Designing a nanobody against a DUF4224 domain-containing protein

The target is a DUF4224 domain-containing protein from Comamonadaceae: MSDLTLSPDEIAAITGYRSSTRQLNQLHARGFVRAYIGPRGVVLERAHYEAVCRGEYDKRPERKAANLDFLRVGRSVA

The starting nanobody, numbered sequentially rather than by an antibody scheme, is: QVQLQESGGGLVQAGGSLRLSCAASGTTDGIALTGWYRQAPGKERELVASITRNGFTHYADSVKGRFTISRDNAKNTVYLQMNSLKPEDTAVYYCAVQLENPDDPDVDDKYWGQGTQVTVSS

Here is the predicted structure of the unmutated complex.
């Protein structure tokens, strides 16, 4: 069965943390701007994960250097 | 320790508006996330909206376009503006905060308010 969201183990593996706030902070920093914390922990849609991973990887918001992109991976500033 | 005080609930007709407030006090400088949740009788508590320290927001699909979460850092208060209210929005609304535990990367601290009733009549 294909899951619509990444499992807790997948989130822990890609972030390196078990705490939800650290997981979410890492995900937002890597451009997964649709990630959020639900009642059972971090939620990250698999389609969003895959789209971000296919986007630009050198990383940025419309100006300079950084790090991060986008299907409509348009950067959420915030 | 963090204490949370919700306010702004009440009875409103369908199509009306309410603004909920969640005022935080105590040791608030570690708050990484504030969320509004709701629970109707017989249902599980669900996330309605959240806002991170860095301003990222999330909304449940059922409220997107009708509810807006915002934060006033000077007052340590997070607001939920609820417009176009429907009877199915009837629930107890709770605010919660999550703080990073600096001594244990596997643990968040989470604090809940006592809840405020929102009732939307048809």
């Amino acid at each position: 069965m294909s899951d619509l969201t990444l499992s807790p183990d997948e989130i822990a593996a890609i972030t390196g943390y078990r705490s939800s706030t650290r997981q979410l902070n890492q995900l937002h920093a890597r451009g997964f701007v649709r990630a959020y914390i639900g009642p059972r922990g971090v939620v990250l849609e698999r389609a969003h994960y895959e789209a971000v991973c296919r986007g630009e990887y050198d990383k940025r918001p419309e100006r300079k250097a950084a790090n991060l992109d986008f299907l409509r991976v348009g950067r959420s500033v915030a | 320790q963090v204490q949370l005080q919700e306010s702004g609930g009440g009875l409103v007709q369908a199509g009306g508006s309410l603004r909920l407030s969640c005022a935080a006090s105590g040791t608030t400088d570690g708050i990484a996330l504030t969320g509004w949740y709701r629970q109707a009788p017989g249902k599980e508590r669900e996330l309605v909206a959240s806002i991170t320290r860095n301003g990222f927001t999330h909304y449940a699909d059922s409220v997107k376009g009708r509810f807006t979460i915002s934060r006033d850092n000077a007052k340590n208060t997070v607001y939920l503006q609820m417009n176009s209210l429907k009877p199915e929005d009837t629930a107890v609304y709770y605010c919660a905060v999550q703080l990073e535990n600096p001594d244990d990367p596997d643990v968040d601290d989470k604090y809940w308010g006592q809840g405020t009733q929102v009732t939307v009549s048809s």

Nothing here is measured; all structures and effects on binding are a model's predictions.

The first candidate carries H58F in CDR2 and comes out behind the starting design in the prediction. Both rings rest against target Y36, but the pose shifts with phenylalanine. Keeping a ring is evidently not enough, and the polarity of histidine may matter.

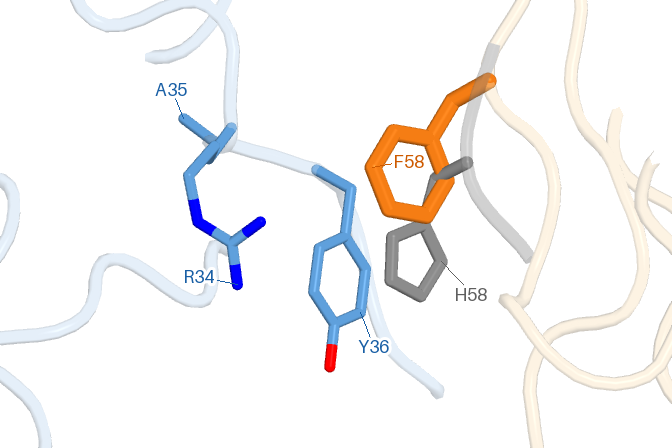
H58F beside target R34, A35 and Y36, with the old side chain in gray, the new one in orange and target residues in blue. The close-ups each come from a single predicted structure, whose polar contacts are dashed; the text goes by what most predictions agree on, which may be fewer bonds.

P102A, in CDR3, is expected to hurt badly. The proline has no lasting contact with the target, yet the alanine variant cannot be placed with confidence. Contacts do not explain this, though proline restricts the backbone and may hold the loop in shape.

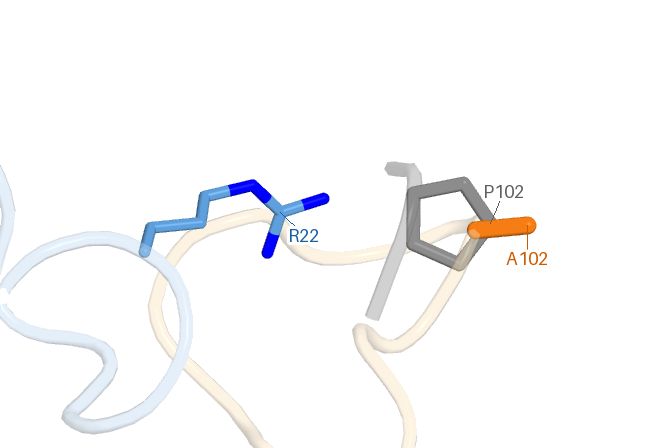
P102A near target R22.

With Q98W in CDR3, predicted affinity is higher. Glutamine only grazes target S20, T21 and I37, whereas tryptophan settles against T21 and I37, probably filling space that the smaller residue leaves open. The framework gains contacts too: binder Y37 hydrogen-bonds to the backbone of target I37 and meets target G38, and binder R45 reaches target P39. This candidate becomes the running best.

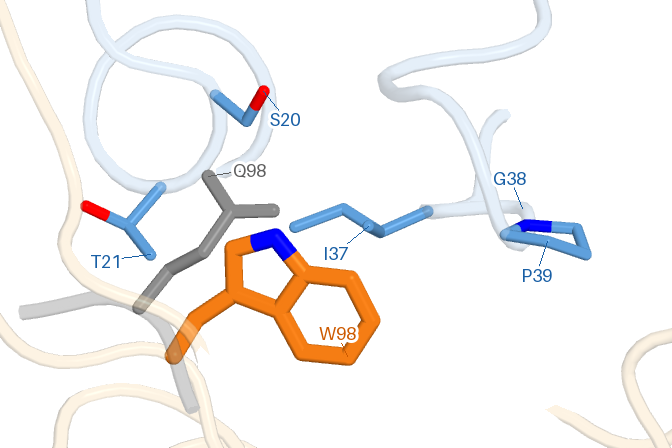
Q98W with target S20, T21, I37, G38 and P39.

The next candidate adds H58N in CDR2 and P105T in CDR3, and is expected to be a stronger binder. Histidine lies against target R34 and Y36; asparagine keeps the Y36 contact and hydrogen-bonds to the backbone of target V33 and A35. At binder position 105, proline's packing and backbone hydrogen bond with target R22 give way to a faint touch on target R18. Elsewhere, binder E100 gains a hydrogen bond to target T21 and a salt bridge with target R22, binder D104 meets target Y17, and binder D106 leaves target R18. Neither change can take sole credit, and both are carried forward.

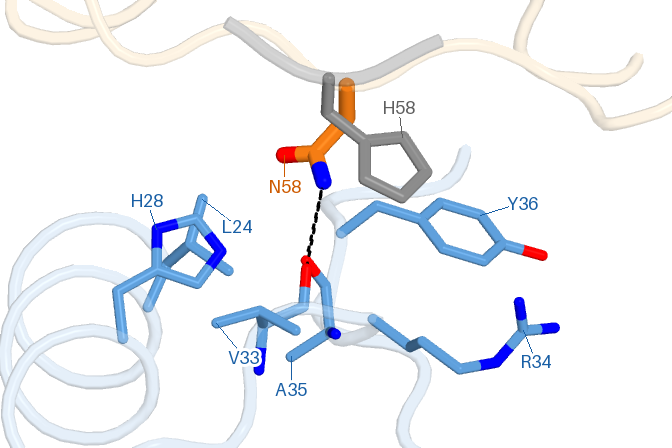
H58N with target H28, V33, R34, A35 and Y36.

E100D, in CDR3, is predicted to stabilize the complex. One methylene shorter, aspartate gives up the salt bridge with target R22 and the hydrogen bond to target T21, which it now hardly reaches. However, binder N101 comes against target S19, and binder D104 contacts target R18 and hydrogen-bonds to its backbone, while binder V107 and D108 let go of target R18 and S19, respectively. The shorter side chain may allow a better fit for the loop as a whole. The running best now holds Q98W, H58N, P105T and E100D.

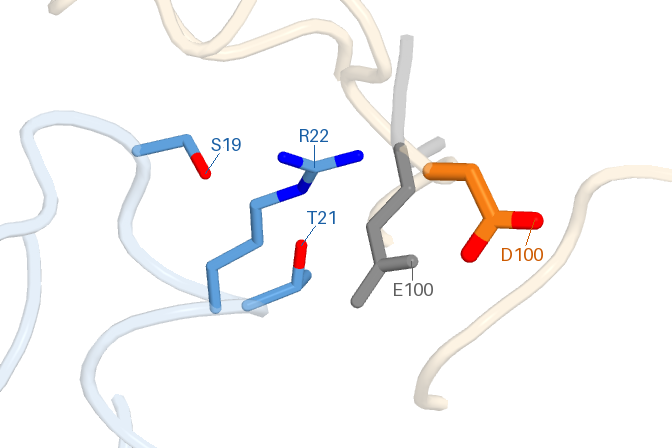
E100D with target S19, T21 and R22.

D108L, also in CDR3, comes out far behind in the prediction. Aspartate hydrogen-bonds to both the backbone and the side chain of target S20, and with leucine no reliable pose emerges. S20 lies at the start of a helix, where exposed backbone NH groups suit a carboxylate, so leucine probably leaves them without a partner.

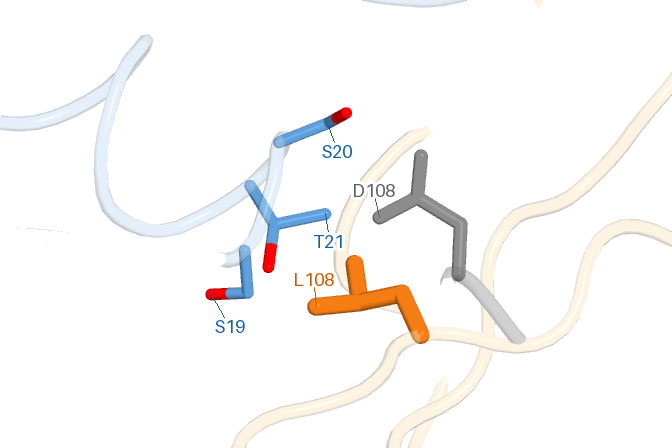
D108L laid onto the earlier pose, with target S19, S20 and T21.

Restoring the CDR3 proline with T105P is expected to hurt. Threonine makes a backbone-to-backbone hydrogen bond with target S19. Proline bonds through its backbone to target S19 and R22 and leans on R22, but the pose shifts. Despite new contacts from binder D100 and D108, binder N101 loses target S19, and binder D104 loses target Y17 and its bond to the R18 backbone. Proline's rigidity may keep these neighbours from seating well.

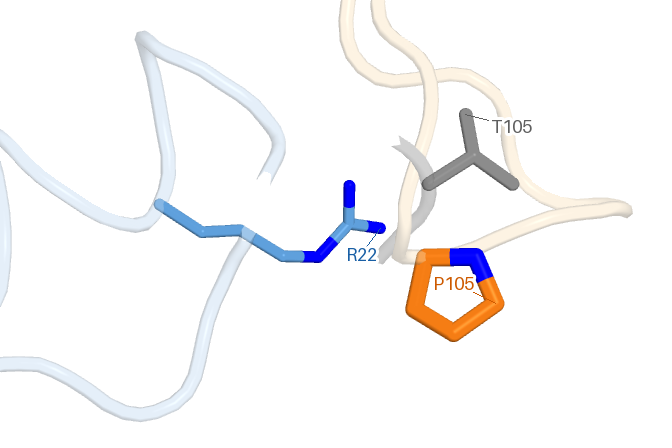
T105P near target R22, with the old binder laid onto the new pose.

Predicted affinity is much lower with L33W in CDR1. Leucine sits against target I37, while the tryptophan variant has no trustworthy pose. Binder W98 already touches the same isoleucine, so there may be no room for a second large ring.

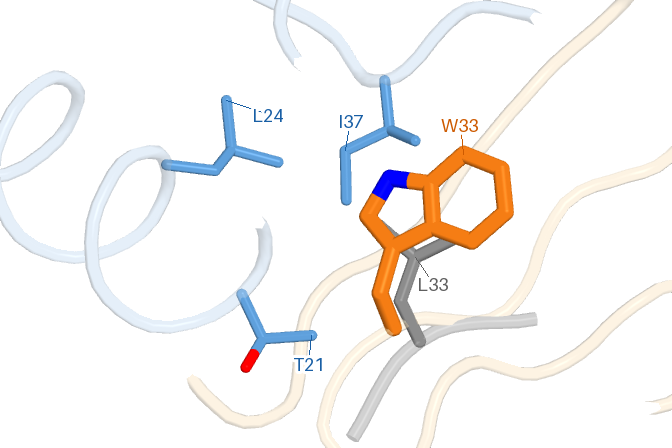
L33W with target T21, L24 and I37.

Pairing N58F in CDR2 with T105P in CDR3 is predicted to destabilize the complex. Phenylalanine lies against target R34 and Y36 but cannot make asparagine's hydrogen bonds to target H28 and the backbone of V33 and A35. Proline again engages target R22, and binder N101 and D104 lose the same contacts as before. Since T105P alone is already expected to hurt, the share due to N58F is unclear.

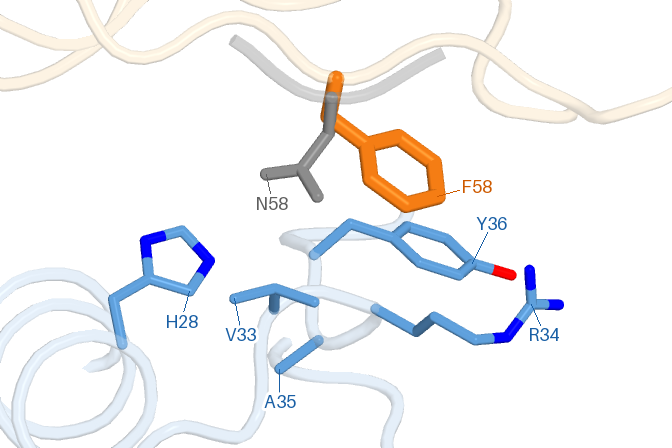
N58F with target H28, V33, R34, A35 and Y36.

N58G alone is expected to give a weaker binder than the running best. Glycine holds no steady contact, so the hydrogen bonds to target H28, V33 and A35 vanish along with the packing against Y36. Together with the histidine and phenylalanine candidates, this suggests that the site prefers a compact side chain able to donate and accept hydrogen bonds.

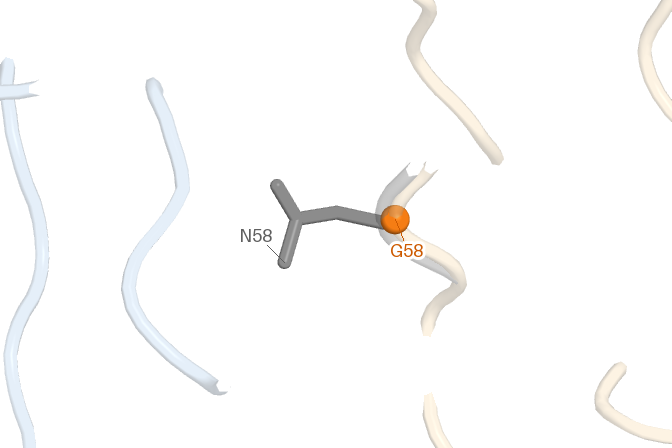
N58G with the old binder laid onto the new pose and no target residue close enough to draw.

The CDR3 change N101S comes out behind in the prediction. The backbone hydrogen bond to target R22 survives, but the contact with target S19 does not, perhaps because serine is too short. Farther away, binder N58 loses its hydrogen bond to target H28.

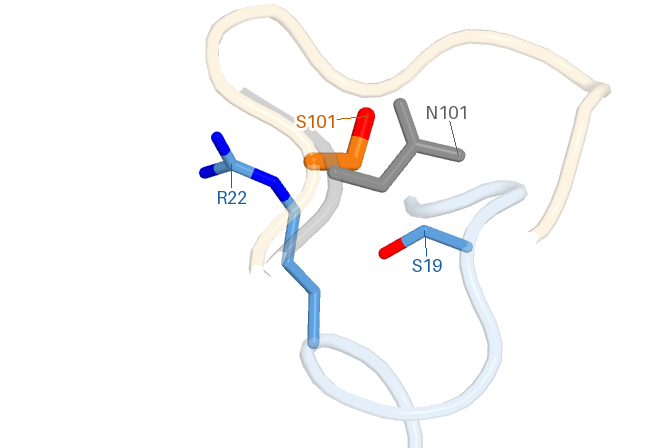
N101S with target S19 and R22.

W98V, in CDR3, is predicted to destabilize the complex severely. Valine still touches target T21 but no longer spans to I37. Binder N101, D104 and T105 each lose an interaction with target S19, although binder K110 gains a hydrogen bond to the backbone of target G38. Like the glutamine comparison, this points to a need for tryptophan's broad surface.

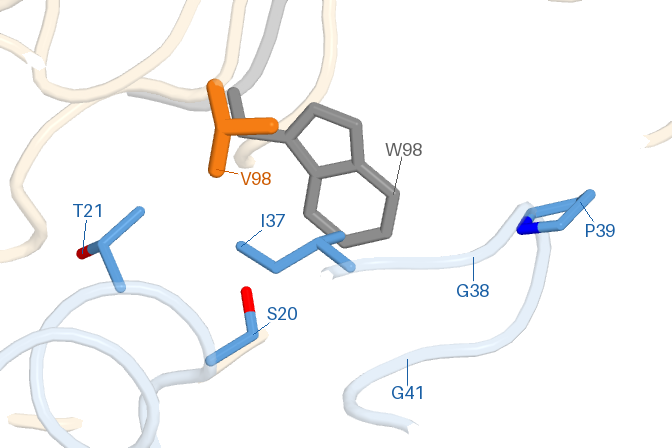
W98V with target S20, T21, I37, G38 and P39.

Combining N58F in CDR2 with L99E in CDR3 leaves predicted affinity far lower. Phenylalanine again rests on target R34 and Y36 without asparagine's hydrogen bonds. Leucine only brushes target T21, and glutamate finds no stable partner. The pose shifts, and although binder T105 and D108 gain contacts, the losses include the salt bridge from binder D61 to target R34. The effects of the two changes cannot be separated.

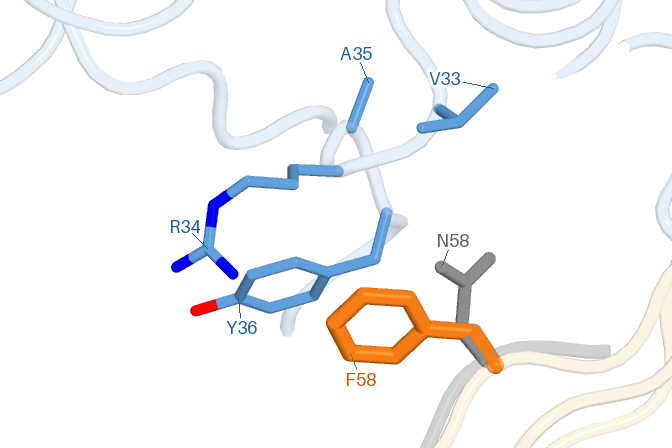
N58F with target V33, R34, A35 and Y36, the old binder laid onto the new pose.

The candidate with D108Y in CDR3 is expected to be a much weaker binder. Aspartate's hydrogen bonds to target S20 give way to an uncertain pose, as they do with leucine. A hydroxyl on a bulky ring appears to be no substitute for a small carboxylate.

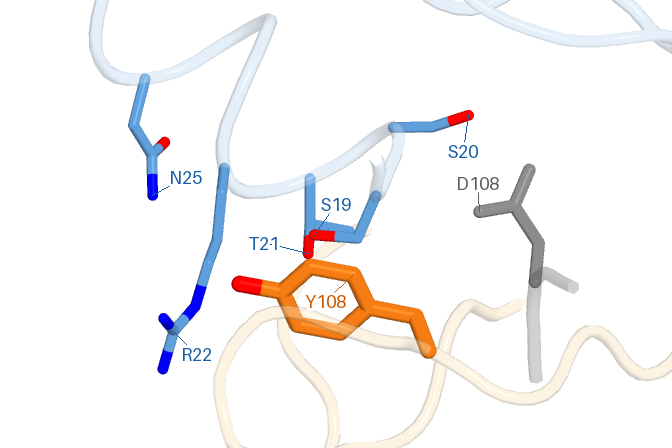
D108Y laid onto the earlier pose, with target S19, S20, T21, R22 and N25.

D104Y, in the same loop, is expected to hurt greatly. Aspartate nestles among target Y17, R18 and R22, hydrogen-bonding to the backbone of R18 and S19 and to the S19 side chain. Tyrosine keeps none of this, the pose shifts, and binder N101 loses target S19. The ring is probably too large for this polar niche, and it lacks a charge to complement the arginines.

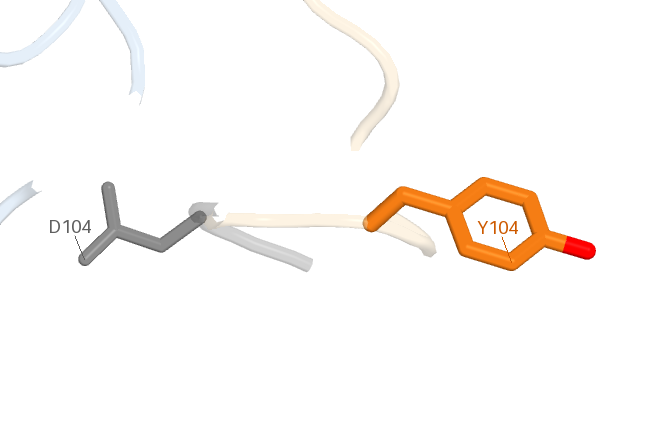
D104Y with the old binder laid onto the new pose and no target residue near enough to show.

F56L, in CDR2, falls far behind in the prediction. Phenylalanine covers target H28 and V33, whereas leucine reaches only H28, and binder N58 loses its hydrogen bond to that histidine. The flat ring may both bridge the two residues and support the neighbouring bond.

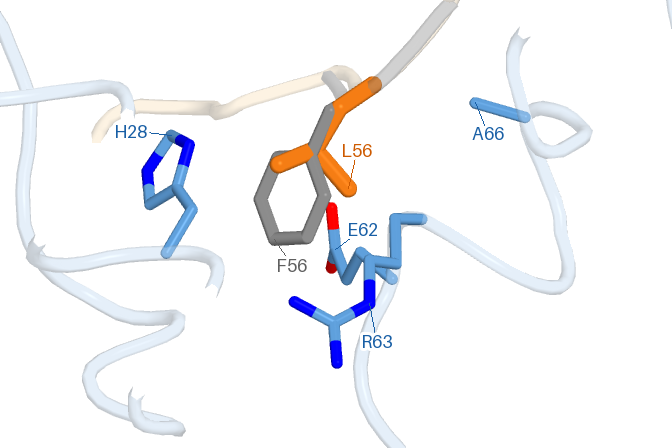
F56L with target H28, E62, R63 and A66, the old binder laid onto the new pose.

The best design overall carries H58N, Q98W, E100D and P105T, and its predicted affinity is far higher than that of the start: QVQLQESGGGLVQAGGSLRLSCAASGTTDGIALTGWYRQAPGKERELVASITRNGFTNYADSVKGRFTISRDNAKNTVYLQMNSLKPEDTAVYYCAVWLDNPDDTDVDDKYWGQGTQVTVSS

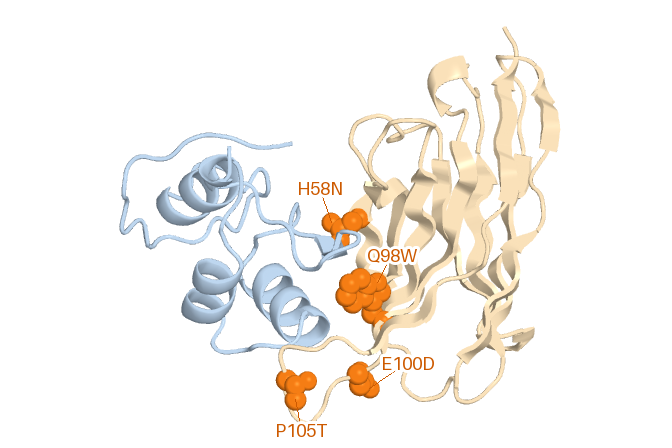
The final complex, with the target in pale blue, the binder in pale orange and side chains that differ from the start as orange spheres.

The predictions favor a binder that combines aromatic packing with hydrogen bonds to the target's backbone. Tryptophan at binder position 98 spans target T21 and I37, with leucine at binder position 33 also on I37. In CDR2, phenylalanine at 56 covers target H28 and V33, and asparagine at 58 bonds to target H28, V33 and A35. Framework residues, untested here, add contacts with target R34 and the stretch from Y36 to P39.

Against target Y17 to R22, the predictions favor short polar side chains in CDR3: aspartate at 104 and 108 above all, with asparagine at 101, threonine at 105 and aspartate rather than glutamate at 100. They also favor keeping proline at 102. They disfavor bulky replacements at binder positions 33, 104 and 108, smaller aliphatic residues at 56 and 98, phenylalanine or glycine at 58, and proline at 105.